Target, large ribosomal subunit protein bL25 from Clostridiaceae (possibly a single domain of it): MQIEARLREKISKTENHRLRKQGRLPAVIYGLNKQNFNIEVAMADVFEVLKHDGPHAVVDLNVNGAHENAIIKDIQRDPIDGKVLHIDFERIEGNKKVHTKVPINFTGEEYLKSRGLLIQKEISYVEVDAPADRIPKNITIDVSSITGSYKVTLKDVEIAEEIAIDLPENATIAQIYYYKEQVEQDTKEVQSE

Starting binder, a 63-residue minibinder: QDDDEDDEEDEELRRLLREYDYDELLREFFENLRLIEDPEARKEFARRMREFMKEMEEARRRQ

Predicted starting complex, target first:
């Protein structure tokens, strides 16, 4: 997705506030041993990129007519209300590996509820090393076929060979368990006393 | 007045966000929308957010 960007000449907290009041976000582009640029982008364009391509999207930045391929490296947010304040773009070369975070998405949870099962999600994202053009928007784990207590780990993840996940093989991504079995067990234990 | 129209649009977006199970990103960018003082930029951003919410609702009905 292409984003129009403008070079900034004046960099200050006062100018950052002015930009945001005008519907724009301050940002920076860096990497590949090229000069860092302080830029501004439209909030609406960032919103569309994040909705369609996710928080670590690869974008084509048009910086005053010069095109730059970049990845969203970081998003700075207000800790109180969550609004976006600033974006870091890192320049990329096509097939070069980048280090980034990819969110985990679970599908089929409705089937767990119908079976009296709950899912406790321990990990919401994984750090990956992958070619920039191979980074998925999310990692999807389908739990629809699970019929009992189950520990979700990396063996449940289907992912391309080019993507190296920085997580131990036995780390718990999620735990699936019966939500009502302890209530019934506790009741029987009380009665047997 | 244009200011009254802008306030009415903001209130409609808040109501839609409360009534629909939209993702956290929409809620966060609503806070960005509230920061915008330029009326044209705010109107345009609000319009794009409402269009996206309608697209999501339409996609949900087709499933």
């Amino acid at each position: 997705m292409q984003i129009e960007a403008r070079l900034r000449e004046k960099i200050s907290k006062t100018e950052n506030h002015r930009l945001r009041k005008q519907g724009r976000l301050p940002a920076v582009i860096y990497g590949l041993n090229k000069q860092n640029f302080n830029i501004e982008v439209a909030m609406a364009d960032v919103f569309e990129v994040l909705k369609h391509d996710g928080p670590h999207a690869v974008v084509d930045l048009n910086v005053n007519g010069a095109h730059e391929n970049a990845i969203i490296k970081d998003i700075q947010r207000d800790p109180i209300d969550g609004k976006v304040l600033h974006i870091d773009f890192e320049r990329i070369e096509g097939n070069k590996k980048v280090h980034t975070k990819v969110p985990i998405n679970f599908t089929g949870e409705e089937y767990l509820k119908s079976r009296g099962l709950l899912i406790q999600k321990e990990i919401s994202y994984v750090e990956v090393d992958a070619p920039a053009d191979r980074i998925p928007k999310n990692i999807t784990i389908d739990v629809s076929s699970i019929t009992g207590s189950y520990k979700v780990t990396l063996k449940d993840v289907e992912i391309a060979e080019e993507i190296a996940i920085d997580l131990p093989e036995n780390a718990t991504i999620a735990q699936i368990y019966y939500y009502k079995e302890q209530v019934e067990q506790d009741t029987k234990e009380v009665q047997s006393e | 007045q244009d200011d009254d129209e802008d306030d009415e649009e903001d209130e409609e977006l808040r109501r839609l966000l409360r009534e629909y199970d939209y993702d956290e990103l929409l809620r966060e960018f609503f806070e960005n929308l509230r920061l915008i003082e330029d009326p044209e930029a705010r109107k345009e951003f609000a319009r794009r957010m409402r269009e996206f919410m309608k697209e999501m609702e339409e996609a949900r009905r087709r499933q």

The site centred on a helical stretch of the target that displayed the nonpolar side chains M43, A44, F47 and L50, bordered by the charged D45, E48 and K51. Target R20, K21, Q22 and G23 formed one flank, and the strand residue R77 and the loop D81 to V84 formed another. The starting binder met this surface with helix 2, helix 3 and the loop joining them.

All structures and outcomes here were computed, and no affinity was measured. Each variant was compared with the parent, meaning the best design up to that point, and mutations always refer to the binder.

## Variant 1: L25Q/L26V/F45H

With L25Q/L26V/F45H introduced, the predicted affinity of the binder for the target fell sharply. In the parent, L25 in helix 2 lay against target L50 and K51, its neighbour L26 touched target F47, and F45 in helix 3 covered target M43, A44 and F47. The variant could not be placed reliably on the target. Two of these side chains became more polar and the third shorter, which plausibly weakened the nonpolar contact, but their separate effects were unknown. The starting design remained the parent.

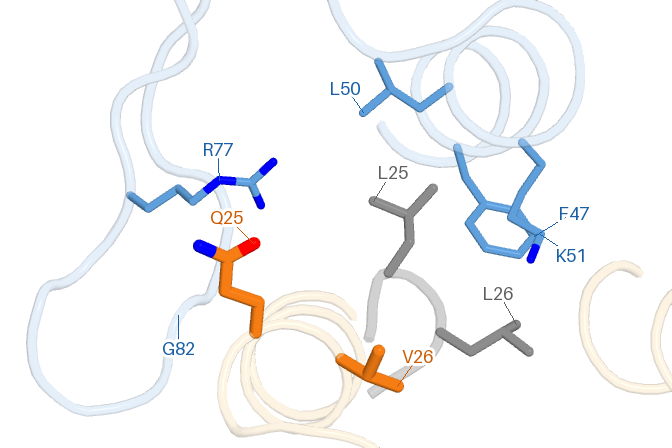
L25Q and L26V, with the variant laid onto the parent's pose near target F47, L50 and K51; old side chains are gray, new ones orange and target residues blue. Only one of the repeated predictions is pictured each time, with dashes for its possible hydrogen bonds; the description keeps to bonds found in a majority of the models.

## Variant 2: F52M

Relative to the parent, F52M seemed to strongly disfavor complex formation in the prediction. The F52 ring in helix 3 had rested on target F47 and K51, and with methionine there no trustworthy binding arrangement emerged. Methionine is still hydrophobic, but it is flexible and lacks a flat face. This particular parent may have relied on the ring to hold helix 3 in position. The mutation was not kept.

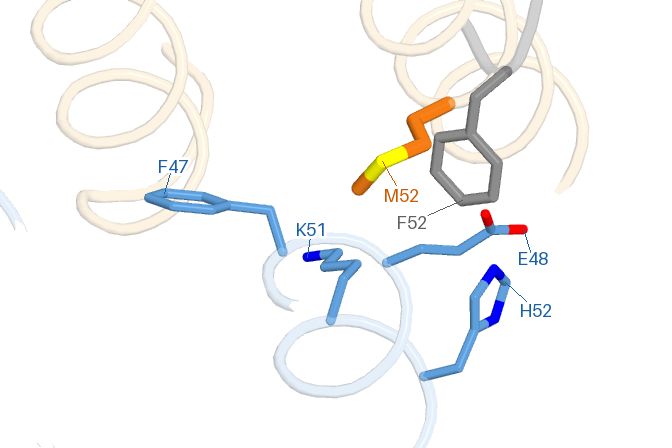
F52M beside target F47, E48, K51 and H52.

## Variant 3: M49F

Logged M49F. Predicted affinity for the target: much worse. M49 in helix 3 had touched target F47, and the variant had no well-defined docking position. A rigid ring may have been hard to fit among the binder's own nearby aromatics, F29, F45 and F52, though there were no new contacts to check that idea against. M49 stayed.

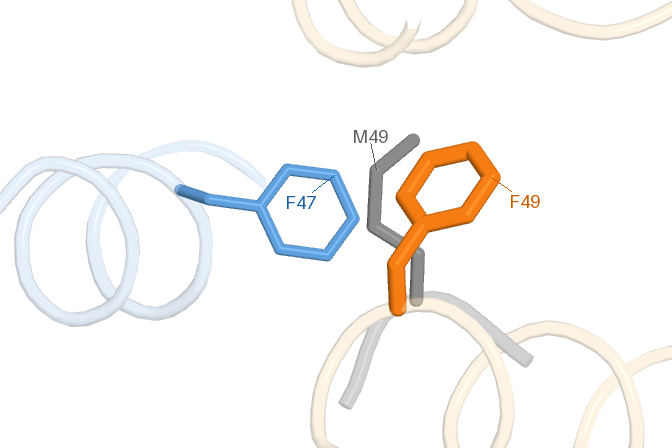
M49F near target F47, with the variant laid onto the parent's pose.

## Variant 4: I36L

With I36L introduced, modelled affinity dropped steeply. I36 sat in the loop between helices 2 and 3, nestled against target G23 and M43. The leucine variant yielded no dependable complex. The two residues are the same size, but isoleucine branches closer to the backbone, so the result suggested that shape mattered here, either for fitting the target or for setting the loop. The parent was unchanged.

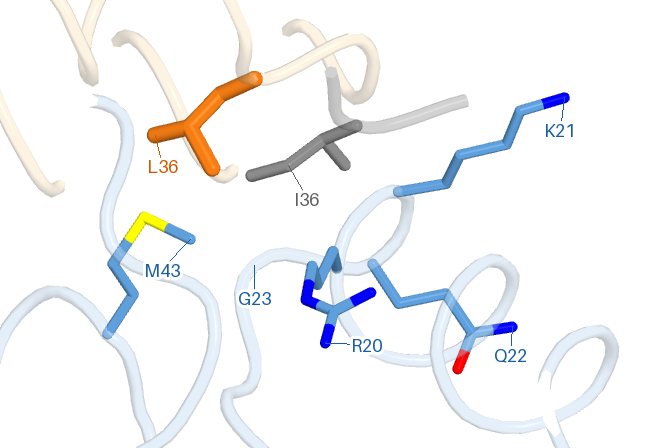
I36L near target R20, K21, Q22, G23 and M43.

## Variant 5: F29Q/E31P/F45Y

Compared with the parent, F29Q/E31P/F45Y was predicted to disfavor complex formation. F29 in helix 2 had spanned target V46, F47, L50 and V84, whereas Q29 only grazed target F47 and K51. P31 removed a negative charge from beside target D81 and lay against target G82 and K83. Y45 kept the contacts that F45 had made.

Elsewhere, binder L25 and L26 lost their hold on the target, while F30, L35 and D38 picked up contacts. A polar residue facing a nonpolar patch and a proline within a helix were both plausible costs, and this variant could not separate them. None of the mutations was carried forward.

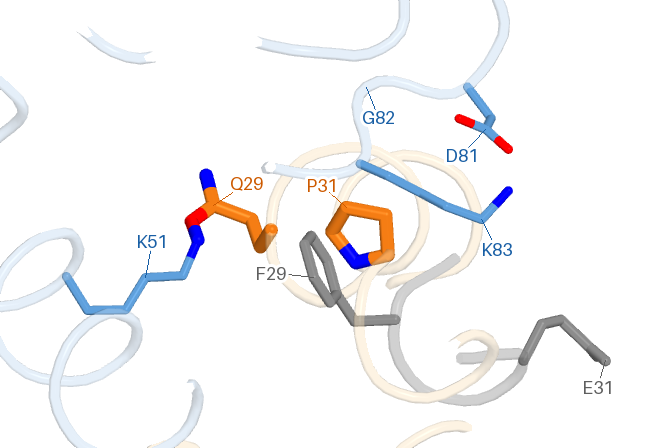
F29Q and E31P near target K51, D81, G82 and K83, with the parent laid onto the variant's pose.

## Variant 6: R48V

Logged R48V. Expected affinity for the target: about the same. R48 in helix 3 had touched target A44 and formed salt bridges with target D45 and E48. Valine gave these up and sat against target F47 and E48 instead. The new nonpolar contact may have offset the loss, or the salt bridges may have been worth little, as is common for ion pairs exposed to water. With no clear gain, R48 was retained.

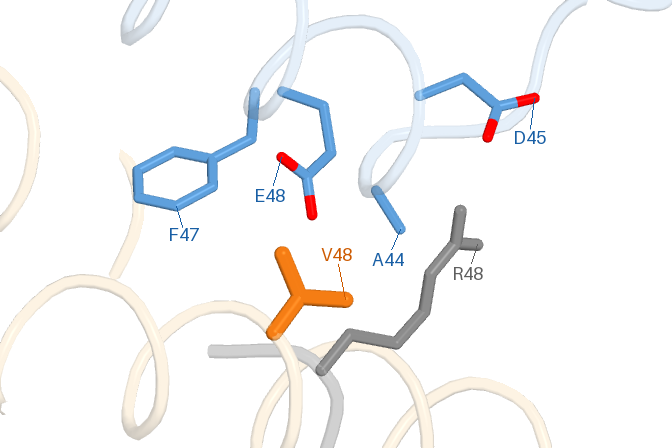
R48V beside target A44, D45, F47 and E48.

## Variant 7: E28I/F45P/R48K

With E28I/F45P/R48K introduced, computed affinity fell by a wide margin, and the binder's position on the target became uncertain. E28 in helix 2 had paired with target R77 and touched target G82, and isoleucine offered no polar group to that arginine. F45P removed a ring from the nonpolar patch and put a proline into helix 3. R48K kept the charge at a position that had already tolerated valine, making it the least likely cause, although nothing was isolated. The variant was discarded.

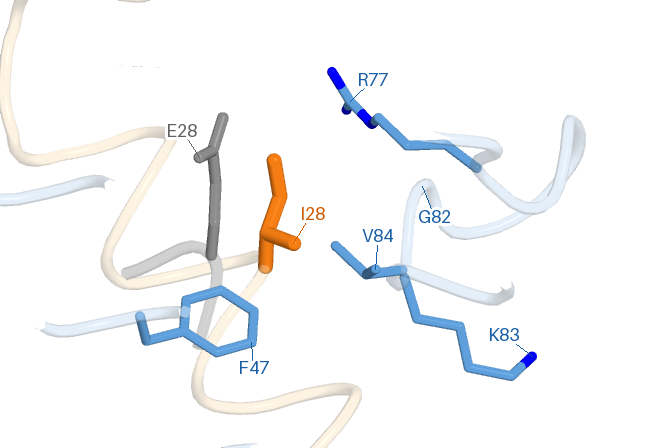
E28I near target F47, R77, G82, K83 and V84.

## Variant 8: E37M

Relative to the parent, E37M appeared to make the modelled complex less favorable. E37 in the connecting loop had held target K21 through a salt bridge, side-chain contact and a hydrogen bond between the backbones. M37 lay against target G23 and M43 instead, and the whole binder shifted. Binder L25 and L26 lost their contacts as Y22, L26 and F30 found new ones. The glutamate probably helped keep the loop in register, whereas methionine favored a nearby nonpolar surface. E37 was kept.

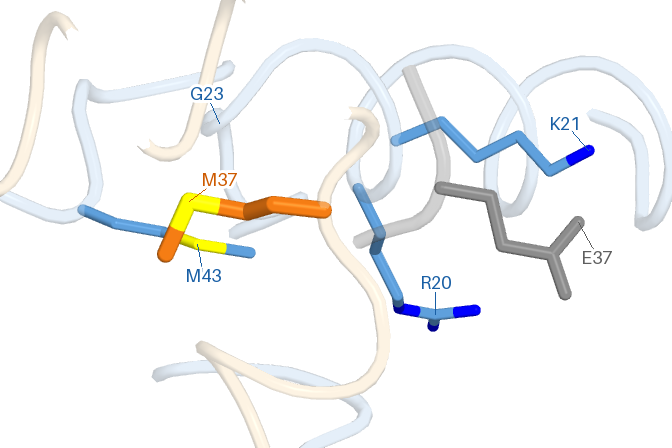
E37M near target R20, K21, G23 and M43, with the parent laid onto the variant's pose.

## Variant 9: F52L

Logged F52L. Predicted affinity for the target: greatly worsened. Leucine replaced the ring that had met target F47 and K51, and no convincing complex was obtained. Together with variant 2, this suggested that hydrophobicity alone could not stand in for F52 while the rest of the starting interface stayed as it was. The parent stood.

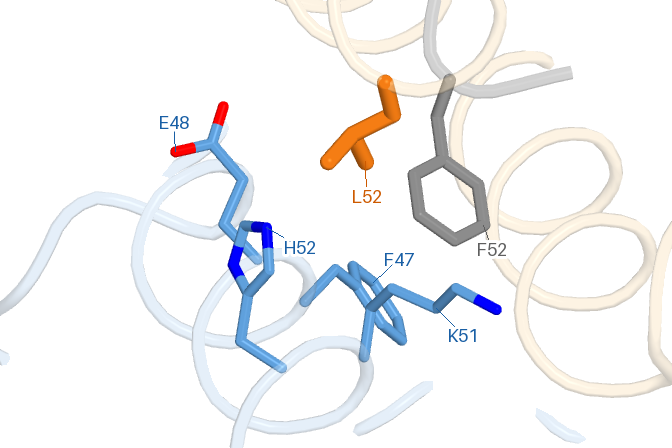
F52L beside target F47, E48, K51 and H52.

## Variant 10: L25M/E28D/L35F

With L25M/E28D/L35F introduced, expected affinity declined severely. All three positions were in helix 2, where L25 had met target L50 and K51, E28 had paired with target R77, and L35 had leaned on target R20 and K83. The variant found no reliable placement. Each mutation preserved the general chemistry while changing reach or bulk, so a poorer fit was a reasonable guess, but its location could not be determined. None was adopted.

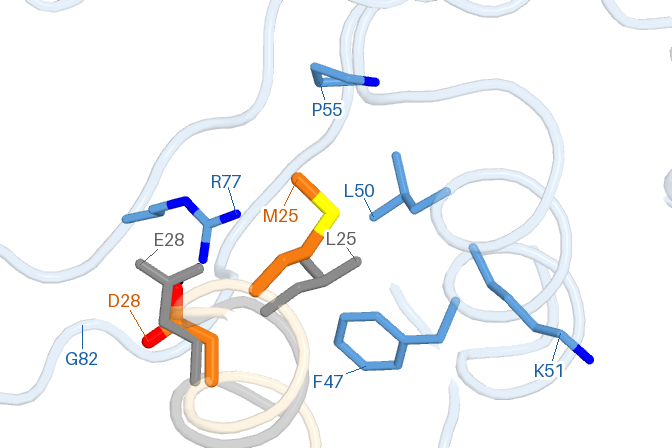
L25M and E28D near target F47, L50, K51, R77 and G82.

## Variant 11: L35W/I36E/F52Y

Against the parent, L35W/I36E/F52Y was predicted to heavily disfavor complex formation. Tryptophan added bulk where L35 had met target R20 and K83, glutamate put a charge where I36 had met target G23 and M43, and tyrosine added a hydroxyl to the ring at 52. No credible bound structure resulted. Position 36 had already proved sensitive to a milder change, which made I36E a suspect without clearing the others. The starting design was still the parent.

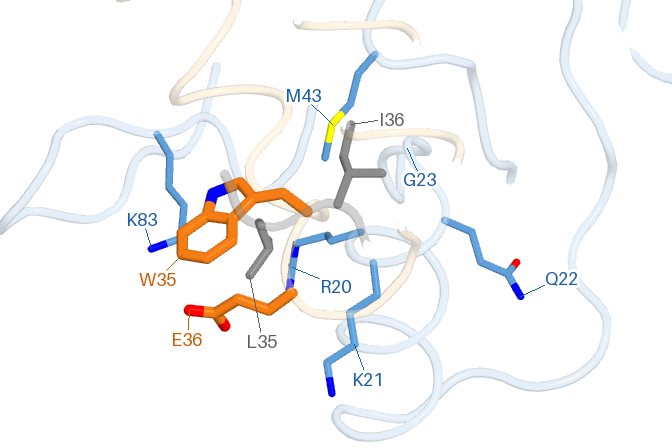
I36E and L35W near target R20, G23, M43 and K83, with the variant laid onto the parent's pose.

## Variant 12: F29M

Logged F29M. Predicted affinity for the target: improved. Of the target residues that F29 had covered (V46, F47, L50 and V84), M29 touched only F47. Around it, however, binder E28 and N32 now reached target F47, and L35 reached target M43. Binder L26 and M49 lost contact with target F47, and E28 with target G82.

A slimmer, flexible side chain seemed to let helix 2 settle differently around target F47. Unlike the glutamine in variant 5, methionine also kept the position nonpolar. The residue with the broader set of contacts was thus not the one the prediction preferred. F29M became the parent.

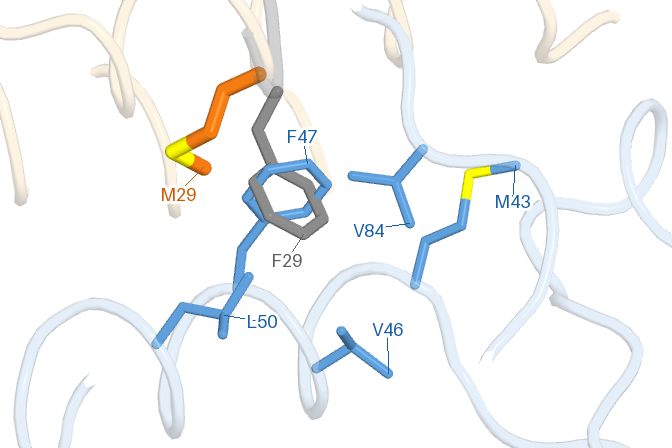
F29M near target M43, V46, F47, L50 and V84.

## Variant 13: E28S/E51K/F52M

With E28S/E51K/F52M introduced, the modelled affinity of the binder for the target rose. S28 traded the salt bridge with target R77 for a hydrogen bond to it, added a hydrogen bond to the backbone of target G82, and stayed against target F47. In this parent, F52 had touched only target K51, whereas M52 reached target F47, E48 and K51. Binder M56 also gained contact with target K51. Binder position 51 made no lasting contact as either glutamate or lysine.

F52M alone had fared very poorly in variant 2, so its effect apparently depended on its surroundings, which now included M29, S28 and K51 in the binder. The gain could not be assigned to any one mutation. All three were carried into the new parent.

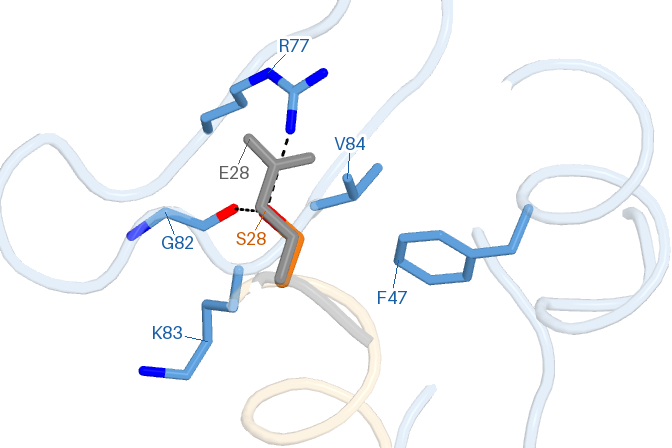
E28S near target F47, R77, G82, K83 and V84.

## Variant 14: E24K

Relative to the parent, E24K seemed to leave predicted complex formation essentially unaffected. E24 in helix 2 had no persistent contact with the target, and K24 brought a positive charge close to target R77. Any repulsion was apparently small, perhaps because a flexible surface lysine can turn toward water. The mutation was not kept.

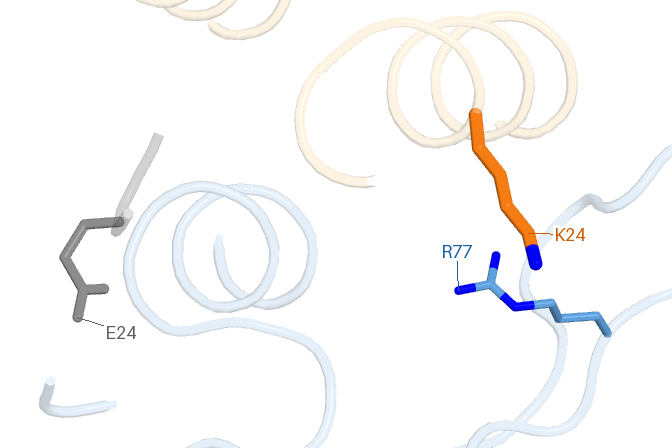
E24K near target R77, with the parent laid onto the variant's pose.

## Variant 15: R18A

Logged R18A. Computed affinity for the target: maintained. Position 18 lay in helix 1, and neither arginine nor alanine engaged the target there. A contact between binder A41 and target Q22 disappeared without evident cost. The outcome fitted a position outside the interface, and the parent was retained.

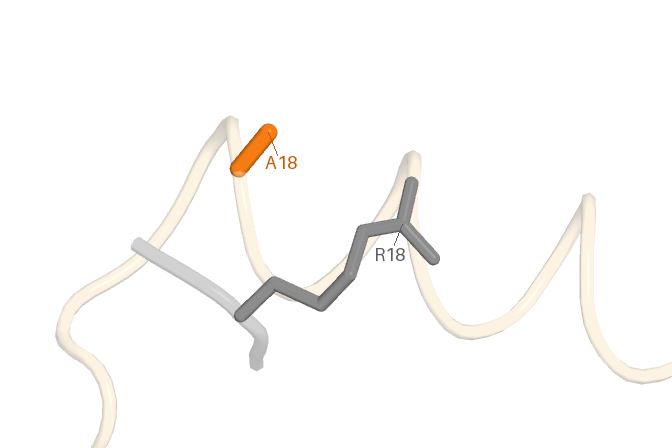
R18A, with the parent laid onto the variant's pose and no target residue close enough to be drawn.

## Variant 16: E24K/L25Y/A46G

With E24K/L25Y/A46G introduced, predicted affinity fell. Y25 kept the leucine's contacts with target F47, L50 and K51 and added a hydrogen bond to the backbone of target F47. Binder positions 24 and 46 stayed clear of the target before and after, so the contacts did not explain the decline. Since E24K alone had been neutral, the likelier causes were the bulk of tyrosine or a loosening of helix 3 by glycine. The variant was dropped.

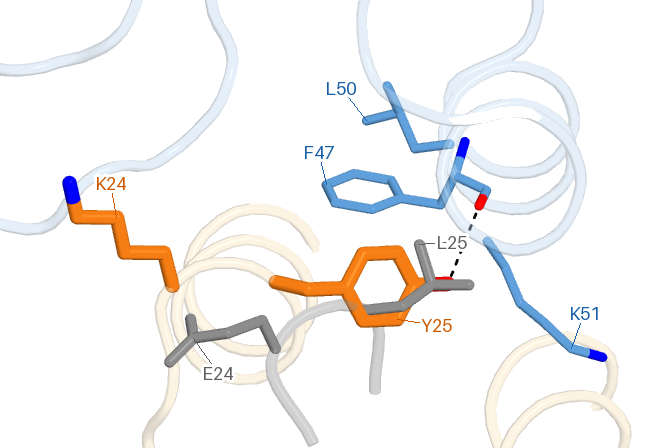
L25Y and E24K, shown with target F47, L50 and K51.

## Variant 17: L25Y/L35E/R61A

Compared with the parent, L25Y/L35E/R61A was expected to disfavor complex formation. This time Y25 left target F47 and K51 and lay against target L50, P55 and I75. E35 formed a salt bridge with target R20 and stayed near target K83, but lost the leucine's contact with target M43. Position 61 in helix 3 never engaged the target.

Elsewhere, binder E24 touched target R77 and E37 gained a salt bridge with target K21, while M52 lost target F47 and E55 lost its salt bridge with target K51. The new ion pairs may have failed to make up for lost nonpolar contact. Both variants containing L25Y fared worse, though neither tested it alone. The parent was kept.

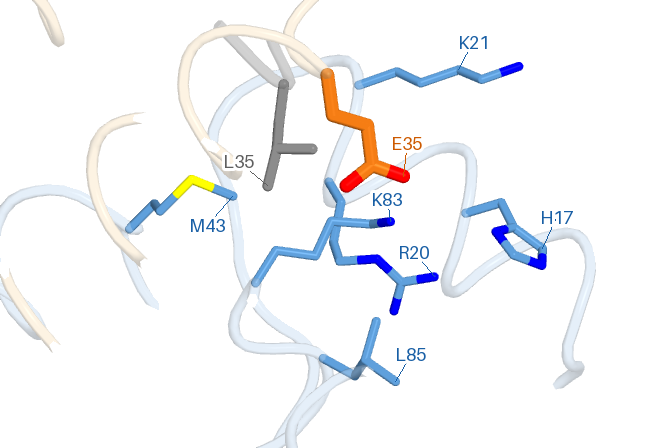
L35E near target H17, R20, K21, M43, K83 and L85.

## The resulting design

The best design was variant 13, which differed from the start by E28S/F29M/E51K/F52M. It was predicted to bind far better than the starting design, and its interface was modelled with confidence.

Final binder: QDDDEDDEEDEELRRLLREYDYDELLRSMFENLRLIEDPEARKEFARRMRKMMKEMEEARRRQ

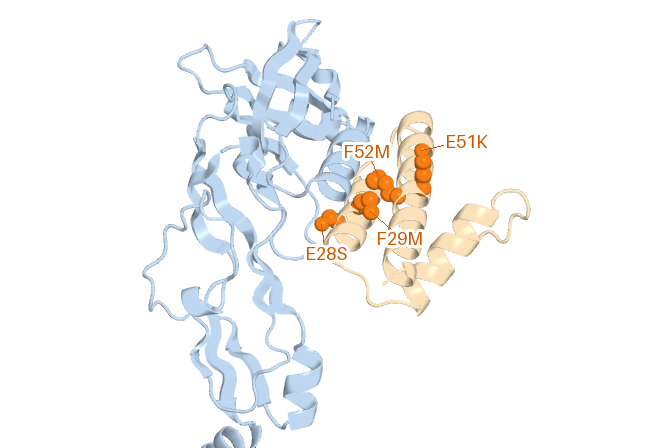
The whole final complex, with the target in pale blue, the binder in pale orange and the side chains that differ from the start as orange spheres.

## What the predictions favored for this target

The predictions favored a mostly nonpolar surface fitted around target F47 and M43. Binder L25, M29, F45 and M52 surrounded F47, while L35, I36 and F45 covered M43. Position 29 did better with flexible methionine than with phenylalanine, and position 36 preferred isoleucine even to leucine. Methionine at 52 was favored only in the company of the other retained mutations. The case for L25, L35 and F45 was less direct, because they were changed only in combinations.

Polar groups secured the margins. A small hydroxyl at binder 28 reached target R77 and the backbone of G82, N32 hydrogen-bonded to the backbone of target V84, and the loop residues E37 and D38 met target K21 backbone to backbone. Binder R48 and E55 supplied salt bridges, although R48 could be replaced at no predicted cost, as could R18 and E24 outside the interface.

The predictions argued against methionine at 37, phenylalanine at 49 and replacing F52 on its own in the starting design. Combinations that put proline or glycine into the helices, or polar or bulkier residues at the nonpolar contacts, also fared worse. An added hydrogen bond or salt bridge did not by itself signal better predicted binding, and the fit around target F47 appeared to be the more useful guide.